Mutating a nanobody against an Anaerolineae HARE-type helix-turn-helix domain

Target, an HTH HARE-type domain-containing protein from Anaerolineae: MKILEPDYNSPPITDQALKILDVLQDKPGEWMKRKEIALALGKRRLTPYDIELLQRLCDEKLAEIGKRPNPTPIGFEYAYRAMSED

Starting nanobody (VHH): QVQLVETGGGLVQTGGSLRLSCKASGRTFYFSTMGWFRQAPGKERDFVAKITASDGRRTYADSVKGRFTISRDNASNMVYLLMNNLKPEDTAVYYCAASIHVRLESPSPEKFKYWGQGTQVTVSS

Here is the predicted structure of the unmutated complex.
Amino acid sequence: MKILEPDYNSPPITDQALKILDVLQDKPGEWMKRKEIALALGKRRLTPYDIELLQRLCDEKLAEIGKRPNPTPIGFEYAYRAMSED
Amino acid sequence: QVQLVETGGGLVQTGGSLRLSCKASGRTFYFSTMGWFRQAPGKERDFVAKITASDGRRTYADSVKGRFTISRDNASNMVYLLMNNLKPEDTAVYYCAASIHVRLESPSPEKFKYWGQGTQVTVSS
Repeated sequence: MKILEPDYNSPPITDQALKILDVLQDKPGEWMKRKEIALALGKRRLTPYDIELLQRLCDEKLAEIGKRPNPTPIGFEYAYRAMSED
Repeated sequence: QVQLVETGGGLVQTGGSLRLSCKASGRTFYFSTMGWFRQAPGKERDFVAKITASDGRRTYADSVKGRFTISRDNASNMVYLLMNNLKPEDTAVYYCAASIHVRLESPSPEKFKYWGQGTQVTVSS
């Protein structure tokens, strides 16, 4: 699968996507919650655009998403990690 | 899927210059640390140079430092190796390689997952 090029129907890969992936790859094998990713990026929270980029990285198999149990009424929260070399 | 194709190899006299090119396709180019390696007959594959995706930081083997320059052009999906002041000991098959990491500190070839087929560089005396 080719890296997506800029067009009106497919947003371009950006420097922000590189920063997000770099954050995940800095802790190989570790699951990071959205808040932890935001803090590593120097933010209080991830923007909707950051969440979209995380999904794009998962779709391209550069990262993966998982669910982690937590004590909220929903019972879980999302976490991400860089795809392993395997 | 990543494909890497090297071009620009050939025969050159000692002291000469050559520029190798690597055309990358697929999703890993923009996100990849890219590297050049070389292998002389009967020897193991040796690190030559690498360039990170994150900040474009370049690293060189001591034997080529000051003579070789790695660069990348993300718009054209190209990686280059400019080789100046070539010596007979630079004779080898040169390989372009890609890692899945945006920033890779290790020069070890097992950290690079994708490889081109190689291009021959021969430096005559």

Numbering runs sequentially along each chain, with no antibody scheme. The site on the target combines helical residues T14, A17, L18, K19, L21, D22, Q25, L57 and E60 with loop residues L62, E85 and D86. The nanobody initially meets it through CDR1 and CDR3. All structures and changes in binding here are predicted, not measured. Each mutant is compared with the parent, the best design up to that point.

The first mutant combines R27→Y, F31→Y and R103→S. R27 contacts target M1 and E60, F31 packs on target I13, A17, L18, L21, L57 and L62, and R103 forms salt bridges with target D22 and D26. The predicted effect is to reduce binding sharply. No reliable pose emerges. Removing charges and putting a hydroxyl among leucines could both be costly.

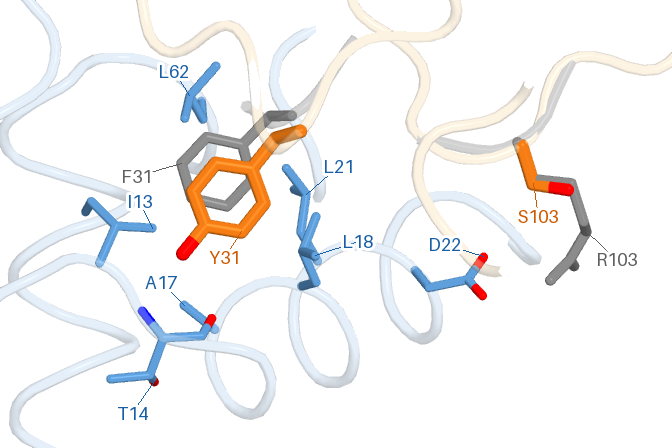
F31→Y and R103→S laid onto the parent's pose near target L18, L21, D22 and L62, with old side chains gray, new ones orange and target residues blue. The close-ups each come from a single predicted structure, whose polar contacts are dashed; a bond that most other predictions lack is treated as absent in the text.

Next come Y30→I, M34→L and I100→K. Y30 packs on target I13, T14 and L18 and hydrogen-bonds to D15; M34 has no steady contact; I100 packs on target E85 and makes a backbone hydrogen bond to Q25. Computed affinity seems higher, and this mutant becomes the parent. The pose shifts, I30 only grazes the target, and K100 adds a backbone bond to target E85. R27 gains a salt bridge with target E60, and S99 replaces H101 in bonding to E85. Lysine may suit these acidic surroundings, but no mutation is isolated.

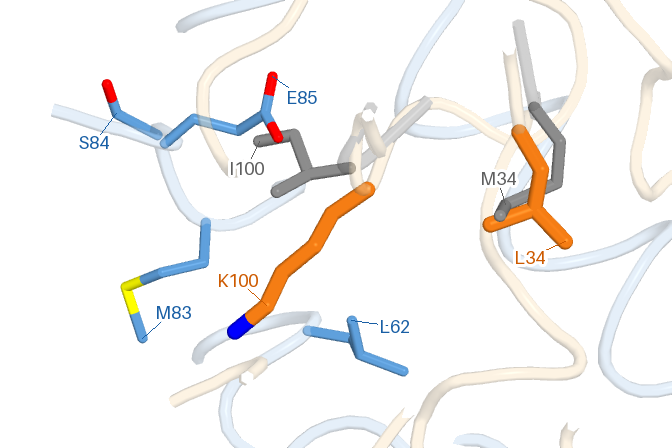
I100→K and M34→L, with target L62, M83, S84 and E85.

R103→S and Y114→M alter the arginine paired with target D22 and a tyrosine that brushes target E85. Predicted affinity is reduced. The pose moves, S103 scarcely reaches D22, and M114 has no steady contact. The lost salt bridge is the likelier cause, since Y114 touched so little.

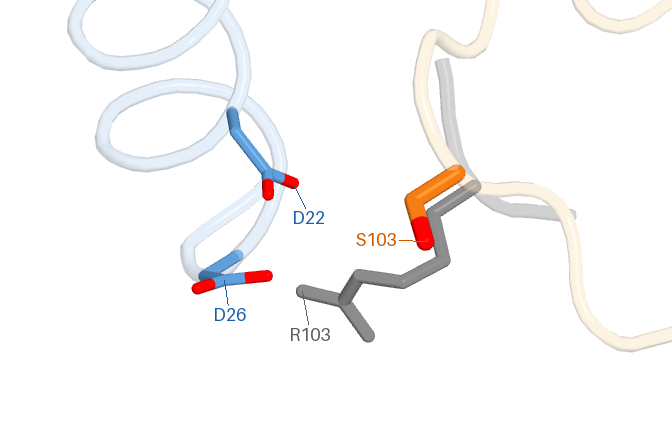
R103→S, with target D22 and D26.

S54→I changes a CDR2 residue with no steady contact, while H101→R changes one resting on target Q25. The mutant is a stronger predicted hit and becomes the parent. I54 packs on target L18 and D22, and R101 hydrogen-bonds to the backbone of Q25. Covering more of L18 with a hydrophobic side chain plausibly helps, though either mutation could contribute.

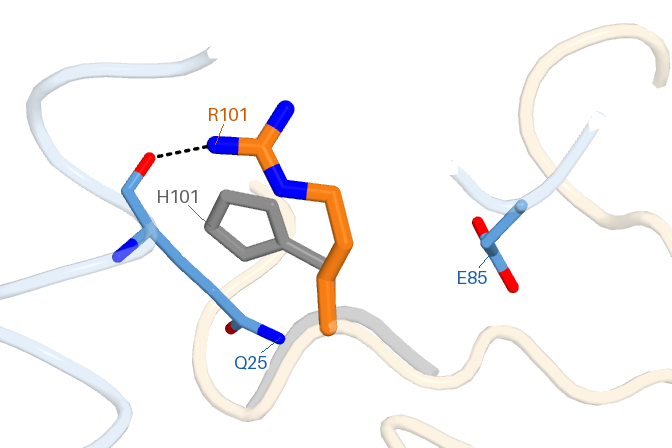
H101→R, with target Q25 and E85.

I30→M and Y114→F replace residues that pack on target T14 and skim target E85, respectively. With both in place, the binder appears to match the parent in the model, and the parent stays. Both contacts persist, although K100 leaves target L62. These peripheral positions seem to tolerate conservative swaps.

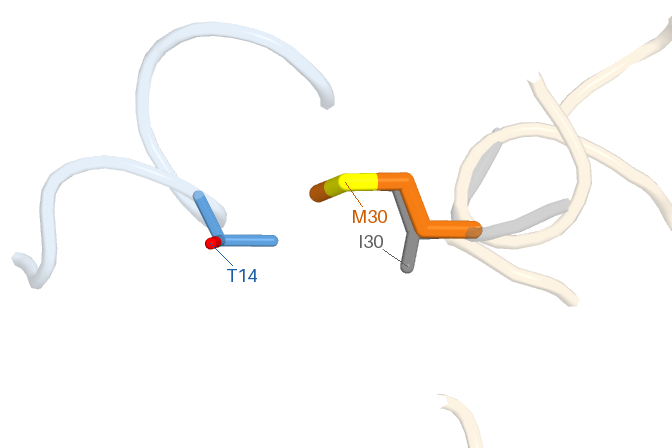
I30→M, with target T14.

Another mutant carries I30→Y, I54→S and E105→K. I30 lies on target T14, I54 lies on target L18 and D22, and E105 has no steady contact. By the model's reckoning, it is a much weaker binder. In a shifted pose, Y30 covers T14 and L18, S54 hardly meets the helix, and K105 remains uninvolved. The tyrosine may be unable to make up for the packing lost at 54.

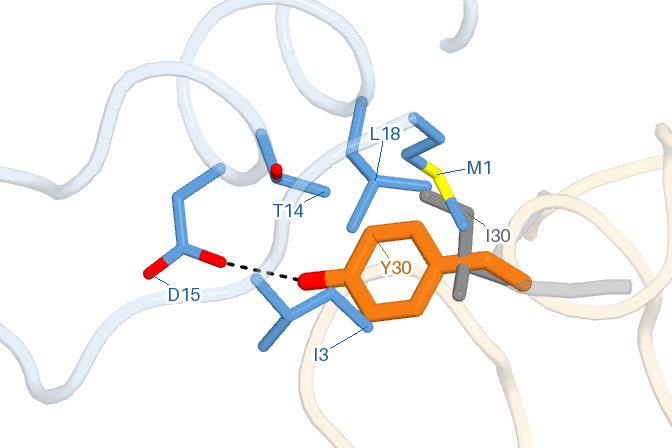
I30→Y, with target T14, D15 and L18.

A53→T and I54→L change neighbors over target L18, which A53 grazes and I54 packs on along with D22. Their predicted effect is to cut binding greatly. T53 packs on L18 and L54 on target D15 and L18, but the pose shifts and F31 loses target A17 and L18. The reshaped CDR2 may pry the phenylalanine from its seat.

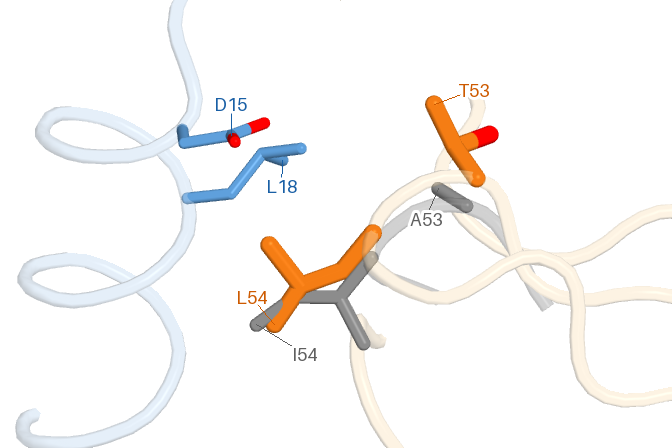
A53→T and I54→L, with target D15 and L18 and the parent laid onto the new pose.

R27→T and R103→Q remove the arginines paired with target E60 and D22. Modelled affinity seems far lower, and the pose is too uncertain to read. Neither neutral replacement can form a salt bridge, which probably matters on this acidic surface.

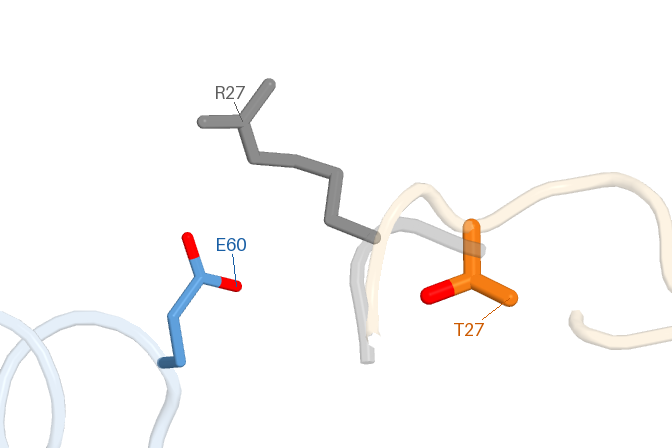
R27→T laid onto the parent's pose, with target E60.

I54→S and K100→I restore two starting residues. I54 packs on target L18 and D22; K100 packs on target L62 and E85 and makes backbone bonds to Q25 and E85. Predicted affinity is greatly reduced. The pose shifts, S54 only brushes L18, and I100 keeps the backbone bonds but loses L62. New salt bridges, from R103 to target D26 and K113 to target D86, apparently cannot offset the lost packing.

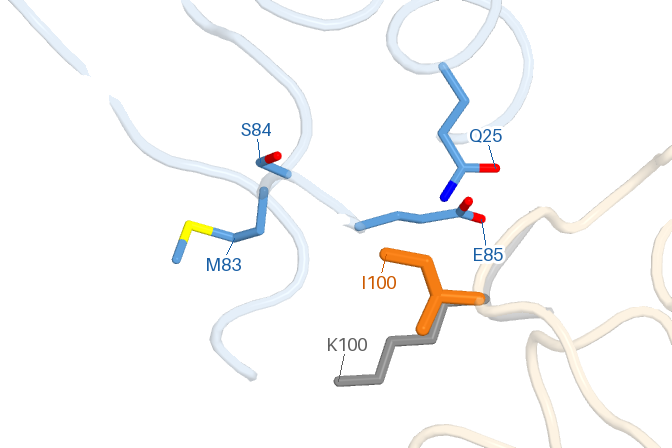
K100→I, with target Q25, M83, S84 and E85 and the parent laid onto the new pose.

S99→Y and V102→M enlarge two CDR3 residues. S99 hydrogen-bonds to target E85, while V102 packs on target L18, L21 and D22 and makes a backbone bond to Q25. This is a far weaker predicted hit, with no dependable pose. Either larger side chain might hold the loop off the target.

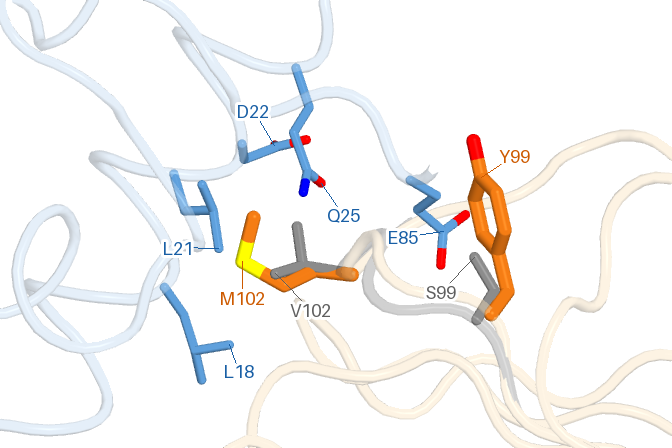
V102→M and S99→Y laid onto the parent's pose, with target L18, L21, D22, Q25 and E85.

I30→Y, K100→S and S108→A come together next. I30 touches target T14, K100 touches target Q25, L62 and E85, and S108 has no steady contact. The binder is predicted to underperform the parent. Y30 packs on target L18, and S100 bonds to Q25 and E85 but misses L62. The links from R27 to target E60, T28 to L62 and S99 to E85 also disappear, suggesting a general loosening.

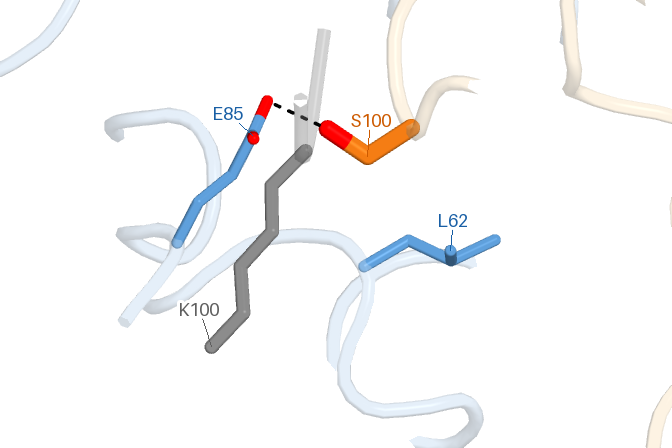
K100→S, with target L62 and E85.

K111→H alone changes a residue that just reaches target E85. The model rates it about as good a binder as the parent, which stays. H111 is equally peripheral. R101 loses its bond to the backbone of target Q25, so that bond seems dispensable.

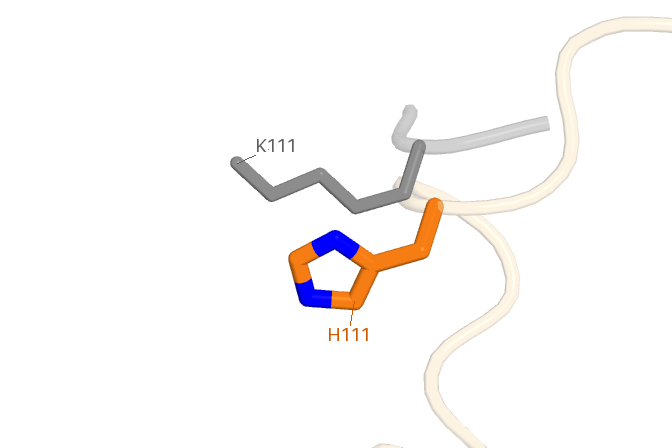
K111→H, with no target residue close enough to draw.

I54→F and R103→E replace the residue packed on target L18 and D22 and the one salt-bridged to D22. The predicted effect is a large drop in binding, with no convincing pose. Glutamate would likely repel D22, so the phenylalanine cannot be judged separately.

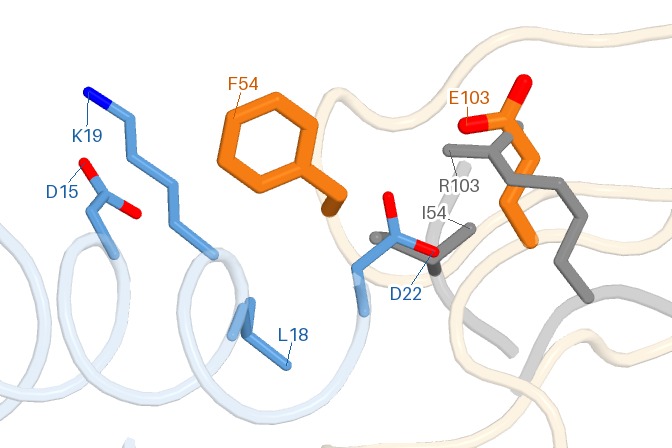
I54→F and R103→E, with target D15, L18, K19 and D22.

S32→M alone changes a CDR1 residue with no steady target contact. Computed affinity seems higher, and the mutant becomes the parent. M32 makes no steady contact either, but I54 gains target K19, while R101 loses its bond to target Q25. The contacts do not really explain the gain; methionine may support the loops from within.

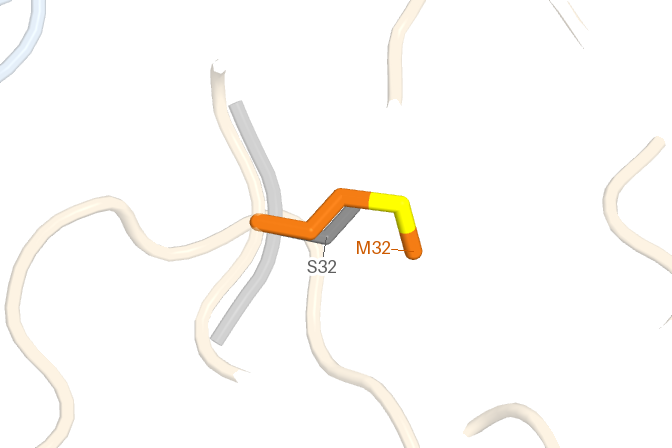
S32→M, with no target residue close enough to draw.

R101→T, V102→M and K113→N all lie in CDR3. R101 grazes target Q25 and E85, V102 sits on target L18, L21 and D22 and bonds to Q25, and K113 packs on target E85 and pairs with D86. Predicted affinity is much reduced, and no pose is trustworthy. Crowding at 102 and the loss of positive charge are both plausible causes.

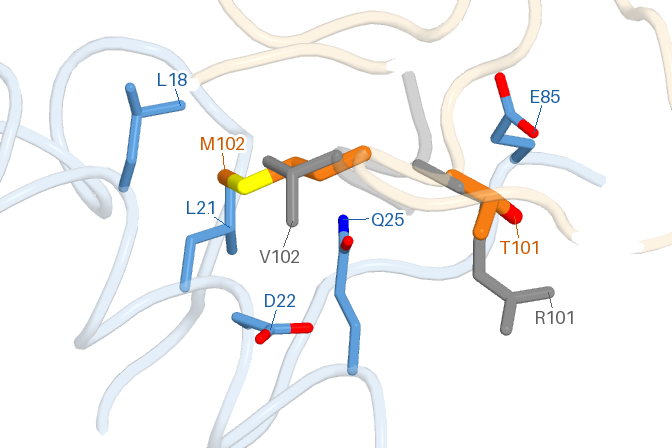
V102→M and R101→T laid onto the parent's pose, with target L18, L21, D22, Q25 and E85.

F31→Y, S99→R and K113→G affect both sides of the site. F31 packs on target A17, L18, L21, L57 and L62, S99 bonds to target E85, and K113 contacts target E85 and D86. The mutant is a much weaker predicted hit. Y31 leaves most of that hydrophobic patch, touching target I13 and L62 and hydrogen-bonding to E60. R99 gains a salt bridge with E85, but G113 loses contact and I54 leaves target K19. The new polar bonds probably fail to repay these losses.

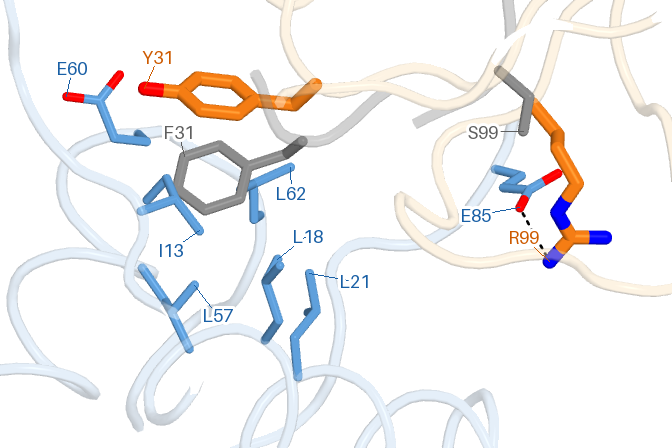
F31→Y and S99→R, with target I13, L18, L21, L57, E60, L62 and E85.

S99→K and R103→H replace the partners of target E85 and D22. With these in place, the binder is expected to fall far short of the parent, and its pose is unresolved. Histidine is shorter than arginine and mostly uncharged, so it likely loses D22; lysine may also be too large at 99.

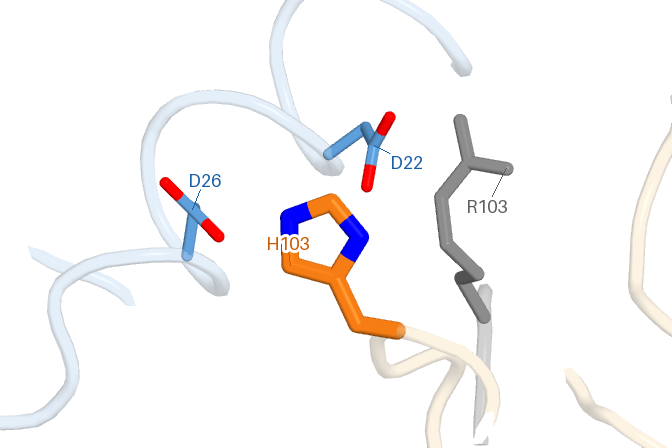
R103→H laid onto the parent's pose, with target D22 and D26.

The best design carries Y30→I, S32→M, M34→L, S54→I, I100→K and H101→R. It is predicted to bind far better than the start, with a confidently modelled interface.

Final nanobody: QVQLVETGGGLVQTGGSLRLSCKASGRTFIFMTLGWFRQAPGKERDFVAKITAIDGRRTYADSVKGRFTISRDNASNMVYLLMNNLKPEDTAVYYCAASKRVRLESPSPEKFKYWGQGTQVTVSS

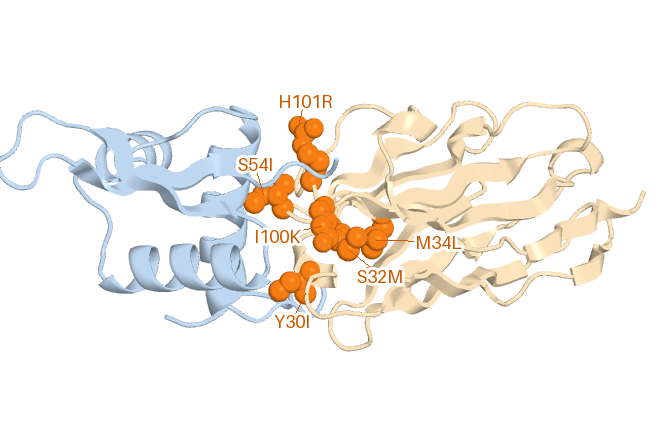
The whole final complex, with the target pale blue, the nanobody pale orange and side chains that differ from the start as orange spheres.

The predictions favor well-fitted hydrophobic side chains in the middle of this site and positive charges around it. Nanobody F31 and V102 cover the patch around target L18 and L21, with I54 on target L18 and K19. R103 pairs with target D22, R27 with E60 and K113 with D86. K100 reaches target L62 and E85, a small S99 bonds to E85, and backbone bonds from 100 and 102 hold target Q25. Isoleucine or methionine serves at nanobody position 30. M32 is the only gain traced to a single mutation, and it appears to act indirectly.

The predictions disfavor replacing R103, adding a hydroxyl at 31, enlarging 99 or 102, returning 54 to serine, and introducing T53 with L54. These warnings all come from combined mutations, so individual blame remains uncertain. An extra salt bridge does not rescue predicted binding in the mutants that give up central packing.